# Side-chain choices in a minibinder for a cytochrome c oxidase subunit

The target is a mammalian subunit of cytochrome c oxidase, the last enzyme of the respiratory chain.

Target sequence: LLESAMSNYSTPPFDPRFPNQNQTRNCYQNFLDFHRCTKIMKRRGKDSSPCDYYRKVYHSLCPLSWVQRWTDQIREGTFPGKI

Starting binder, 94 residues: SLEARFRRDLLAFLQSPDMQARAKRNGPDAQALVNEFIRALERKGSVSLNEAMRIFDSLFARQMDETDSERGKNGLFDIFGVVMNAMDAIAAAQ

Modelled complex:
């Protein structure tokens, strides 16, 4: 199991042909952007449906377990990312 | 306990030669992230998956804020993905 986790990220970080770090970065950034977007729209009294673009992207890129844990952290007020 | 075994196995993974080598290849910011996580876990007798995730997410967010270069950020994201997957795998093996 630990060896499987290591093998999933065997691509070096400086090889642009194998951008595993780009997938993880896009996952995290779109998760943040979704929640930042909805916070701004709620503050302005506007419909948050334009934010759904970010939600669709992070749902396609992020492991479900990461999304579930981060969403729980936001609900609990313990998510450390800048939102 | 499950949480003591989880902590033990997570520390063993983070301190393993392969993980240490990967952190070193990804640069000093990535190495600092791994080392800070090890230190945080060492101060505990046990840790749940959820608590470990909160600690790691907090350390990652701080390190990302302190890292200005794209190369450094790429290294941090590589480590982030590997460690997050490892925590899920270790928890599932309990």
């Amino acid at each position: 199991l630990l060896e499987s986790a290591m093998s999933n990220y065997s691509t070096p970080p400086f090889d642009p042909r194998f951008p595993n770090q780009n997938q993880t970065r896009n996952c995290y950034q779109n998760f943040l952007d979704f929640h930042r977007c909805t916070k701004i729209m709620k503050r302005r009294g506007k419909d948050s449906s334009p934010c759904d673009y970010y939600r669709k992207v992070y749902h396609s890129l992020c492991p479900l377990s990461w999304v579930q844990r981060w969403t729980d952290q936001i609900r609990e007020g313990t998510f450390p990312g800048k939102i | 306990s499950l949480e003591a075994r989880f902590r033990r196995d997570l520390l063993a993974f983070l301190q393993s030669p392969d993980m240490q080598a990967r952190a070193k290849r990804n640069g000093p910011d990535a190495q600092a992230l791994v080392n800070e996580f090890i230190r945080a876990l060492e101060r505990k007798g046990s840790v749940s998956l959820n608590e470990a995730m909160r600690i790691f997410d907090s350390l990652f967010a701080r390190q990302m804020d302190e890292t200005d270069s794209e190369r450094g950020k790429n290294g941090l994201f590589d480590i982030f993905g590997v460690v997050m997957n490892a925590m899920d795998a270790i928890a599932a093996a309990q």

The target's site combines helical residues, including T24, R25, Y28, W66, R69 and W70, with a loop running from T78 to K82. The binder faces it mainly with helices 4 and 5.

Every structure and every effect on binding here is computed rather than measured. Each mutant edits the running best, initially the starting binder.

## 1. Position 80

Is the mutant with F to N at position 80 predicted to bind less or more avidly than the running best?

Far less avidly. The binder's F80, on helix 5, rests against the target's W66 and W70, while the mutant cannot be placed reliably. A small polar amide is probably a poor partner for these aromatic rings.

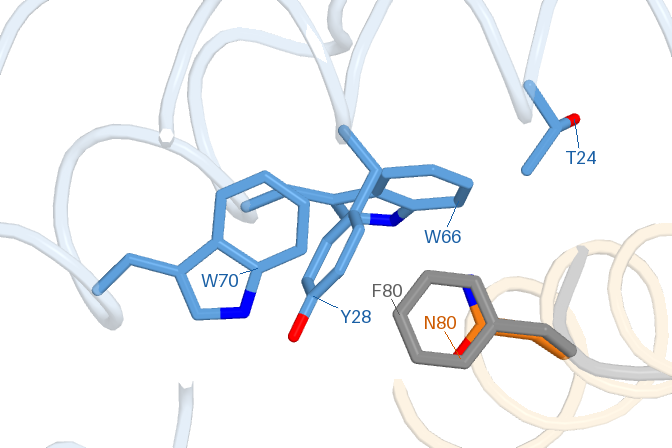
F to N at position 80, overlaid on the earlier pose, with the old side chain gray, the new orange, and target T24, Y28, W66 and W70 blue. These views use one predicted model apiece and draw its polar contacts as dashes; the text goes by what most predictions agree on, which may be fewer bonds.

## 2. Position 90

Say whether I to M at position 90 raises predicted binding.

It doesn't; binding is about level. Methionine gives up isoleucine's contact with target L2, and binder L49 loses touch with target R69. Neither contact seems essential.

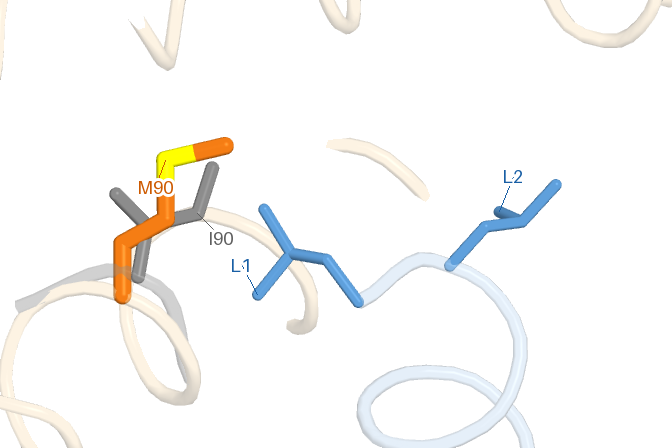
I to M at position 90, beside target L1 and L2.

## 3. Positions 53 and 78

With M to Y at position 53 and D to Q at position 78, is the mutant predicted to be the better binder?

No, probably worse. Binder M53 lies against target R69, while binder D78 only grazes target Y9, T11 and Q21. The mutant's placement is uncertain. A rigid tyrosine may crowd R69, but either edit could be responsible.

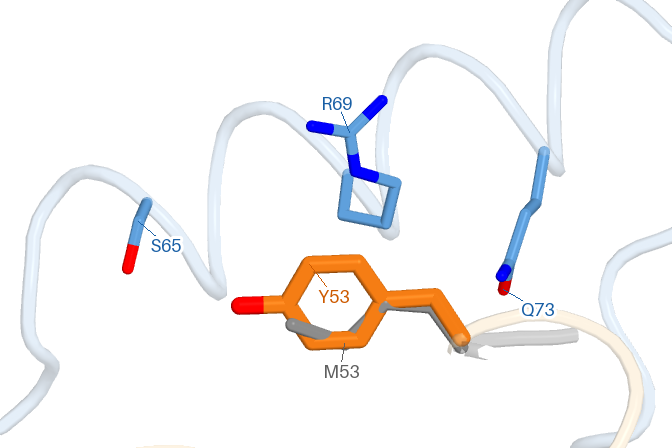
M to Y at position 53, near target S65, R69 and Q73.

## 4. Positions 77 and 82

Would you expect less or more avid binding from F to M at position 77 with V to Y at position 82?

Less avid, by prediction. Binder F77 covers target T24, R25 and Y28, and binder V82 meets target Y9. No dependable pose emerges afterward, perhaps through losing a flat ring at 77, adding bulk at 82, or both.

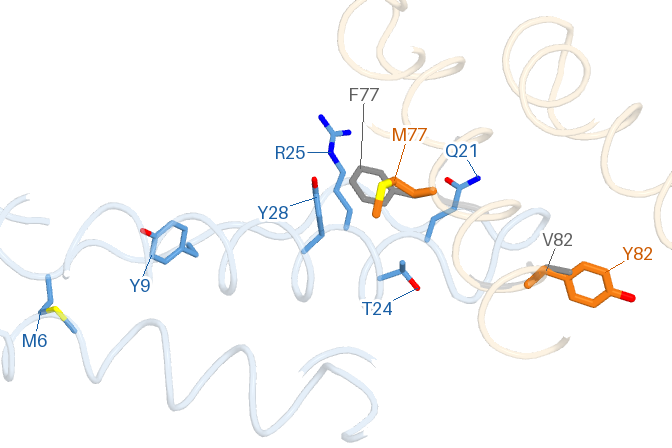
F to M at position 77 and V to Y at position 82, with target Y9, T24, R25 and Y28.

## 5. Positions 60 and 81

Say whether F to E at position 60 with G to V at position 81 raises modelled binding.

It doesn't; it lowers it sharply, leaving no trustworthy pose. Binder F60 leans on target Y28, and binder G81 skims target Y9, T24 and W66. Charge may spoil the aromatic contact, or branched valine may fit badly; their effects cannot be separated.

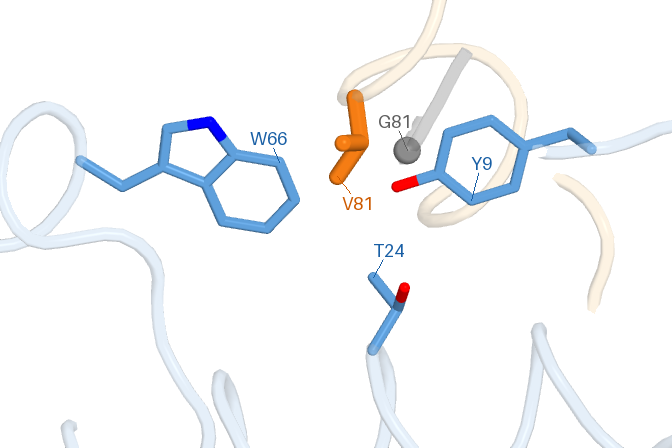
G to V at position 81, overlaid on the earlier pose near target Y9, T24 and W66.

## 6. Position 77

Is the mutant with F to R at position 77 predicted to be the better binder?

No, far worse, and its position on the target is unresolved. Arginine replaces the ring lying across target T24, R25 and Y28, plausibly sacrificing packing while bringing a like charge toward R25.

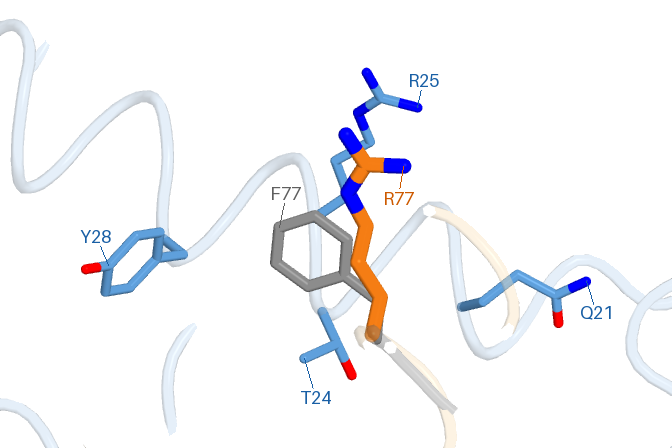
F to R at position 77, overlaid on the earlier pose near target T24, R25 and Y28.

## 7. Positions 57 and 77

With D to L at position 57 and F to Y at position 77, is predicted binding less or more avid?

Far more avid, and both edits are carried forward. Binder D57, on helix 4, hydrogen-bonds to target W70 and Q73 and touches P80; leucine instead nestles among target Y28, F79 and P80. Tyrosine keeps phenylalanine's packing partners, and binder F80 gains contact with target Y28. This patch of rings likely suits leucine better than a charge that must shed water, though the edits are only tested together.

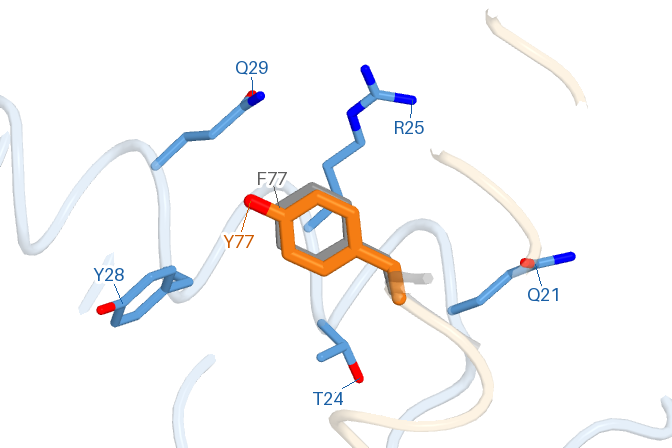
F to Y at position 77, among target Q21, T24, R25, Y28 and Q29.

## 8. Position 61

Say whether A to E at position 61 raises predicted binding.

It does, and the edit is kept. In the running best, alanine has no consistent partner. Glutamate reaches from helix 4 to hydrogen-bond with target Y28 and lie against Y28 and G81, so both its length and its polar tip probably help.

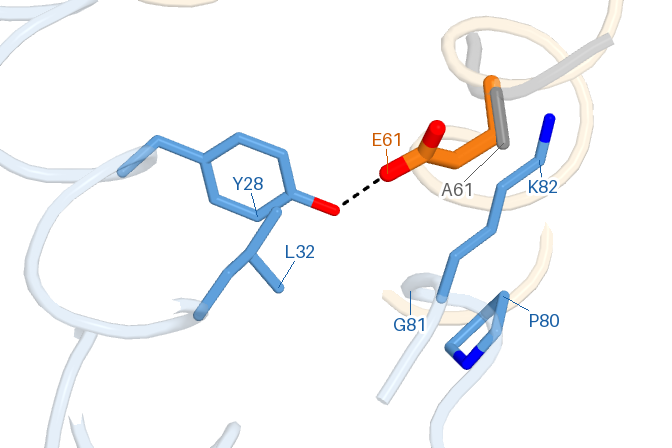
A to E at position 61, with target Y28, P80, G81 and K82.

## 9. Position 74

Is N to L at position 74 predicted to give the better binder?

No, a comparable one, so asparagine stays. Its hydrogen bond to target R25 gives way to leucine's packing against target Q21, apparently an even trade.

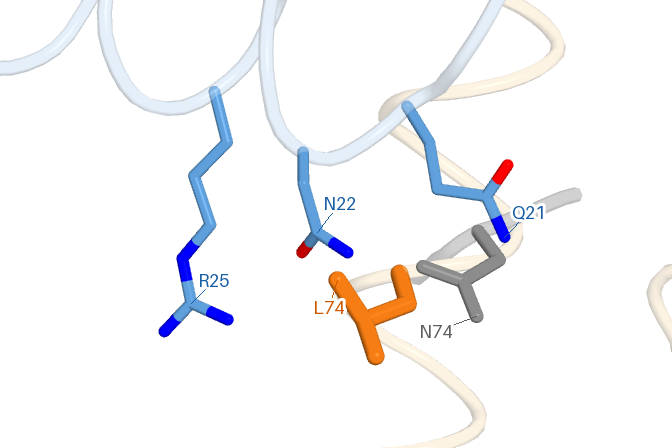
N to L at position 74, near target Q21, N22 and R25.

## 10. Position 81

Does G to N at position 81 make modelled binding less or more avid?

About equally avid, so glycine stays. Where glycine hardly reaches the target, asparagine touches and hydrogen-bonds to target T24. There is room for this side chain, but dehydrating its amide may cancel the gain.

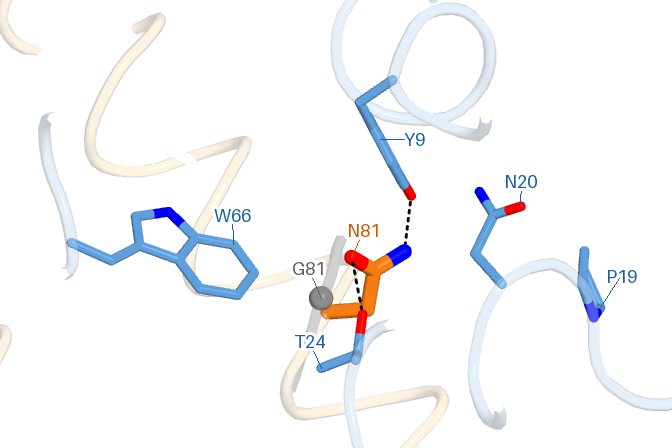
G to N at position 81, near target Y9, T24 and W66.

## 11. Position 90

Say whether I to V at position 90 raises computed binding.

It doesn't; binding is essentially flat. The shorter valine loses steady contact with target L2. As with methionine, this suggests that the far end of helix 5 contributes little through this position.

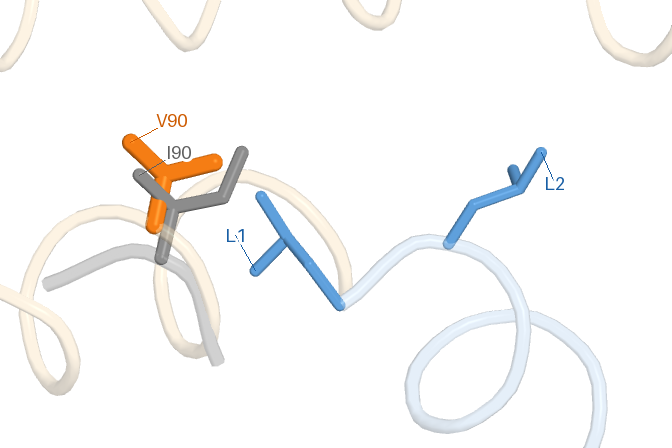
I to V at position 90, beside target L1 and L2.

## 12. Positions 74 and 77

Is the mutant with N to I at position 74 and Y to N at position 77 predicted to be better?

No, far worse, with no reliable pose. Binder N74 hydrogen-bonds to target R25, and binder Y77 spreads over target Q21, T24, R25 and Y28. Since 74 tolerates leucine, losing the ring is the likelier cause, although isoleucine may contribute.

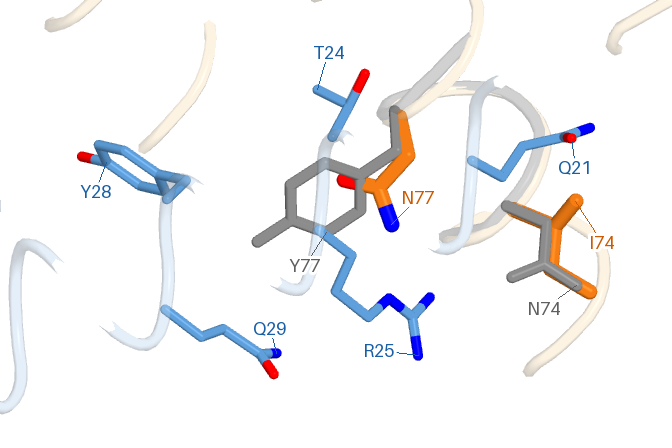
N to I at position 74 and Y to N at position 77, overlaid on the earlier pose near target Q21, R25 and Y28.

## 13. Position 53

Can you tell whether M to T at position 53 gives less or more avid predicted binding?

More avid, and threonine joins the running best. Methionine merely rests against target R69, whereas threonine hydrogen-bonds to it. A compact polar residue seems better matched to this charged neighbour.

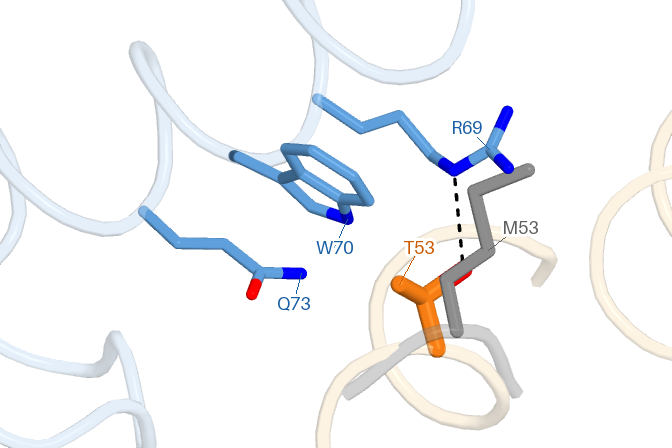
M to T at position 53, with target R69, W70 and Q73.

## 14. Position 65

Say whether D to N at position 65 raises predicted binding.

It doesn't; binding barely moves. The neutral amide loses aspartate's salt bridge to target K82 and finds no steady replacement. Competition from water may make that bridge worth little.

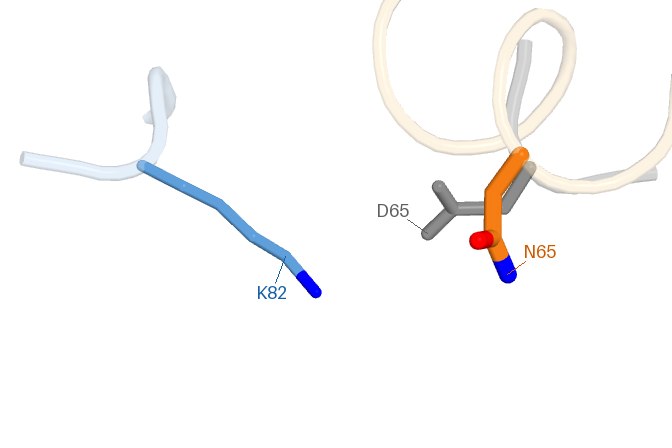
D to N at position 65, beside target K82.

## 15. Position 65

Is D to E at position 65 predicted to give the better binder?

No, a comparable one, so aspartate remains. Glutamate preserves the salt bridge to target K82 and adds packing against it. Neither removing nor extending this contact appears to matter much.

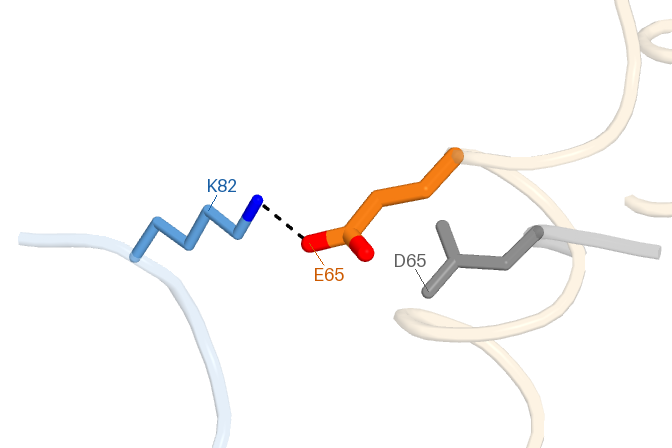
D to E at position 65, beside target K82.

## 16. Positions 58 and 77

With S to T at position 58 and Y to F at position 77, is computed binding less or more avid?

About equally avid, and neither edit is kept. Threonine touches target P80 as serine does. Phenylalanine loses tyrosine's contact with target Q21 and hydrogen bond to Q29, but still covers T24, R25 and Y28. The hydroxyl looks dispensable, which points indirectly to leucine as the main gain in mutant 7.

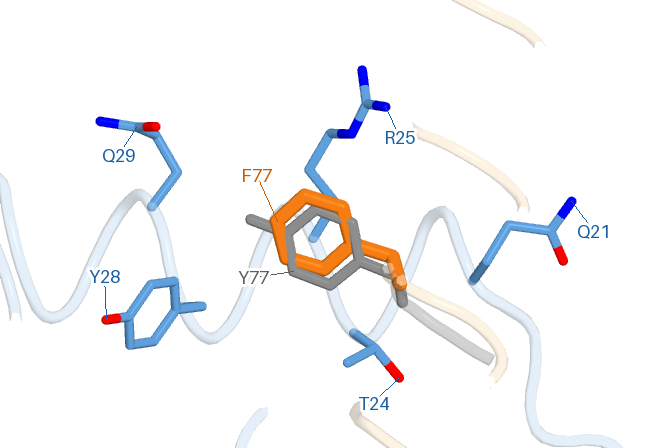
Y to F at position 77, among target Q21, T24, R25, Y28 and Q29.

## 17. Position 80

Say whether F to M at position 80 raises modelled binding.

It doesn't; binding is much the same, and phenylalanine stays. Methionine retains target T24 and Y28 but loses W66 and W70, while binder L57 shifts from target Y28 to W70. Hydrophobic repacking may compensate in a way that polar asparagine does not allow.

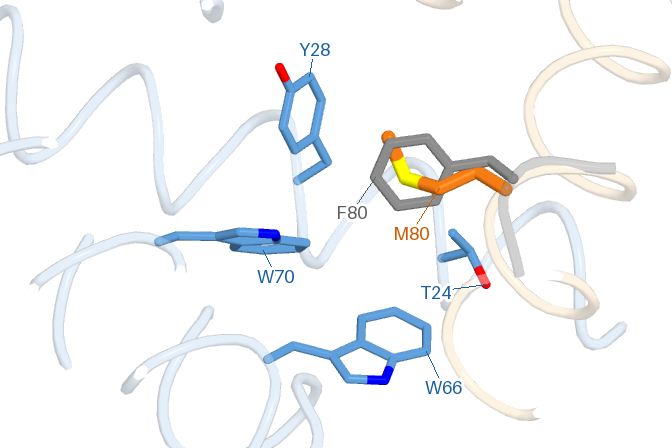
F to M at position 80, among target T24, Y28, W66 and W70.

## 18. Position 82

Is the mutant with V to I at position 82 predicted to be better?

No, comparable, so valine stays. Valine only brushes target M6; isoleucine meets target F18, and binder N85 gains a hydrogen bond to target W66. These added contacts do not explain the unchanged result.

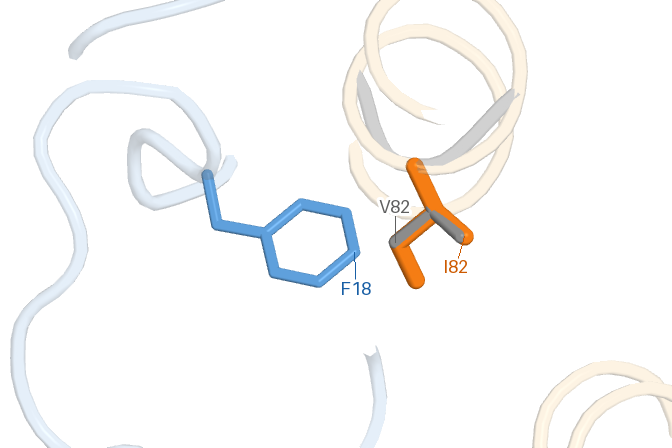
V to I at position 82, beside target F18, with the old binder overlaid on the new pose.

## 19. Position 88

Is D to L at position 88 predicted to make binding less or more avid?

Far less avid. Binder D88 hydrogen-bonds to target S65 and W66 and forms a salt bridge with R69; leucine only touches S65. Binder T53 also switches its hydrogen bond from target R69 to Q73. New contacts, from binder R54 to target T78 and binder N85 to target W66, apparently cannot replace this polar network.

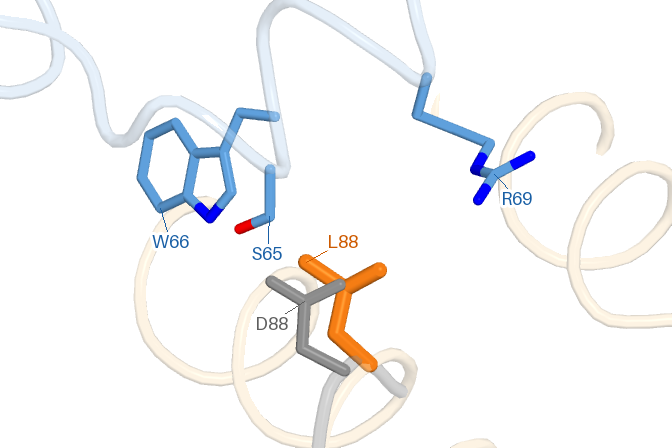
D to L at position 88, with target S65, W66 and R69.

## What this target wants from a binder

The best design overall is mutant 13, predicted to bind far better than the start. It carries M to T at position 53, D to L at position 57, A to E at position 61 and F to Y at position 77.

Final sequence: SLEARFRRDLLAFLQSPDMQARAKRNGPDAQALVNEFIRALERKGSVSLNEATRIFLSLFERQMDETDSERGKNGLYDIFGVVMNAMDAIAAAQ

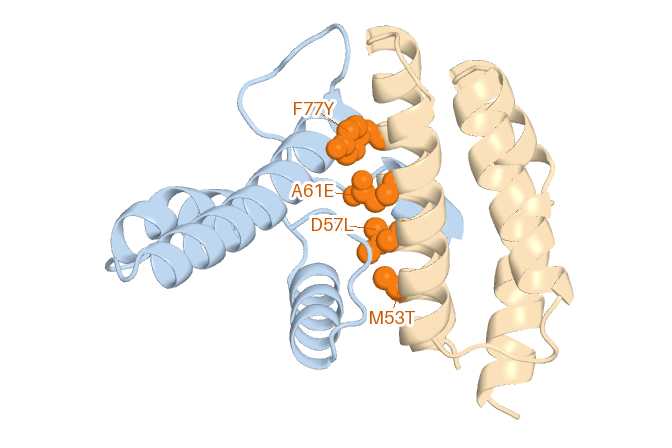
The final complex, with the target pale blue, the binder pale orange, and side chains that differ from the start as orange spheres.

The predictions favor a hydrophobic centre: an aromatic ring, F or Y, at binder position 77 over target T24, R25 and Y28; a large nonpolar residue, F or M, at 80; and probably leucine at 57 against target Y28, F79 and P80.

Around that centre they favor specific polar partners: threonine at 53 and aspartate at 88 for target R69, and glutamate at 61 for target Y28. Binder positions 65, 74, 81, 82 and 90 accept the single edits tried without clear gain, so an extra contact need not improve a design.

The predictions argue against arginine at 77, asparagine at 80 and leucine at 88. Paired edits add weaker warnings against other nonaromatic residues at 77, tyrosine at 53 or 82, and glutamate at 60 together with valine at 81.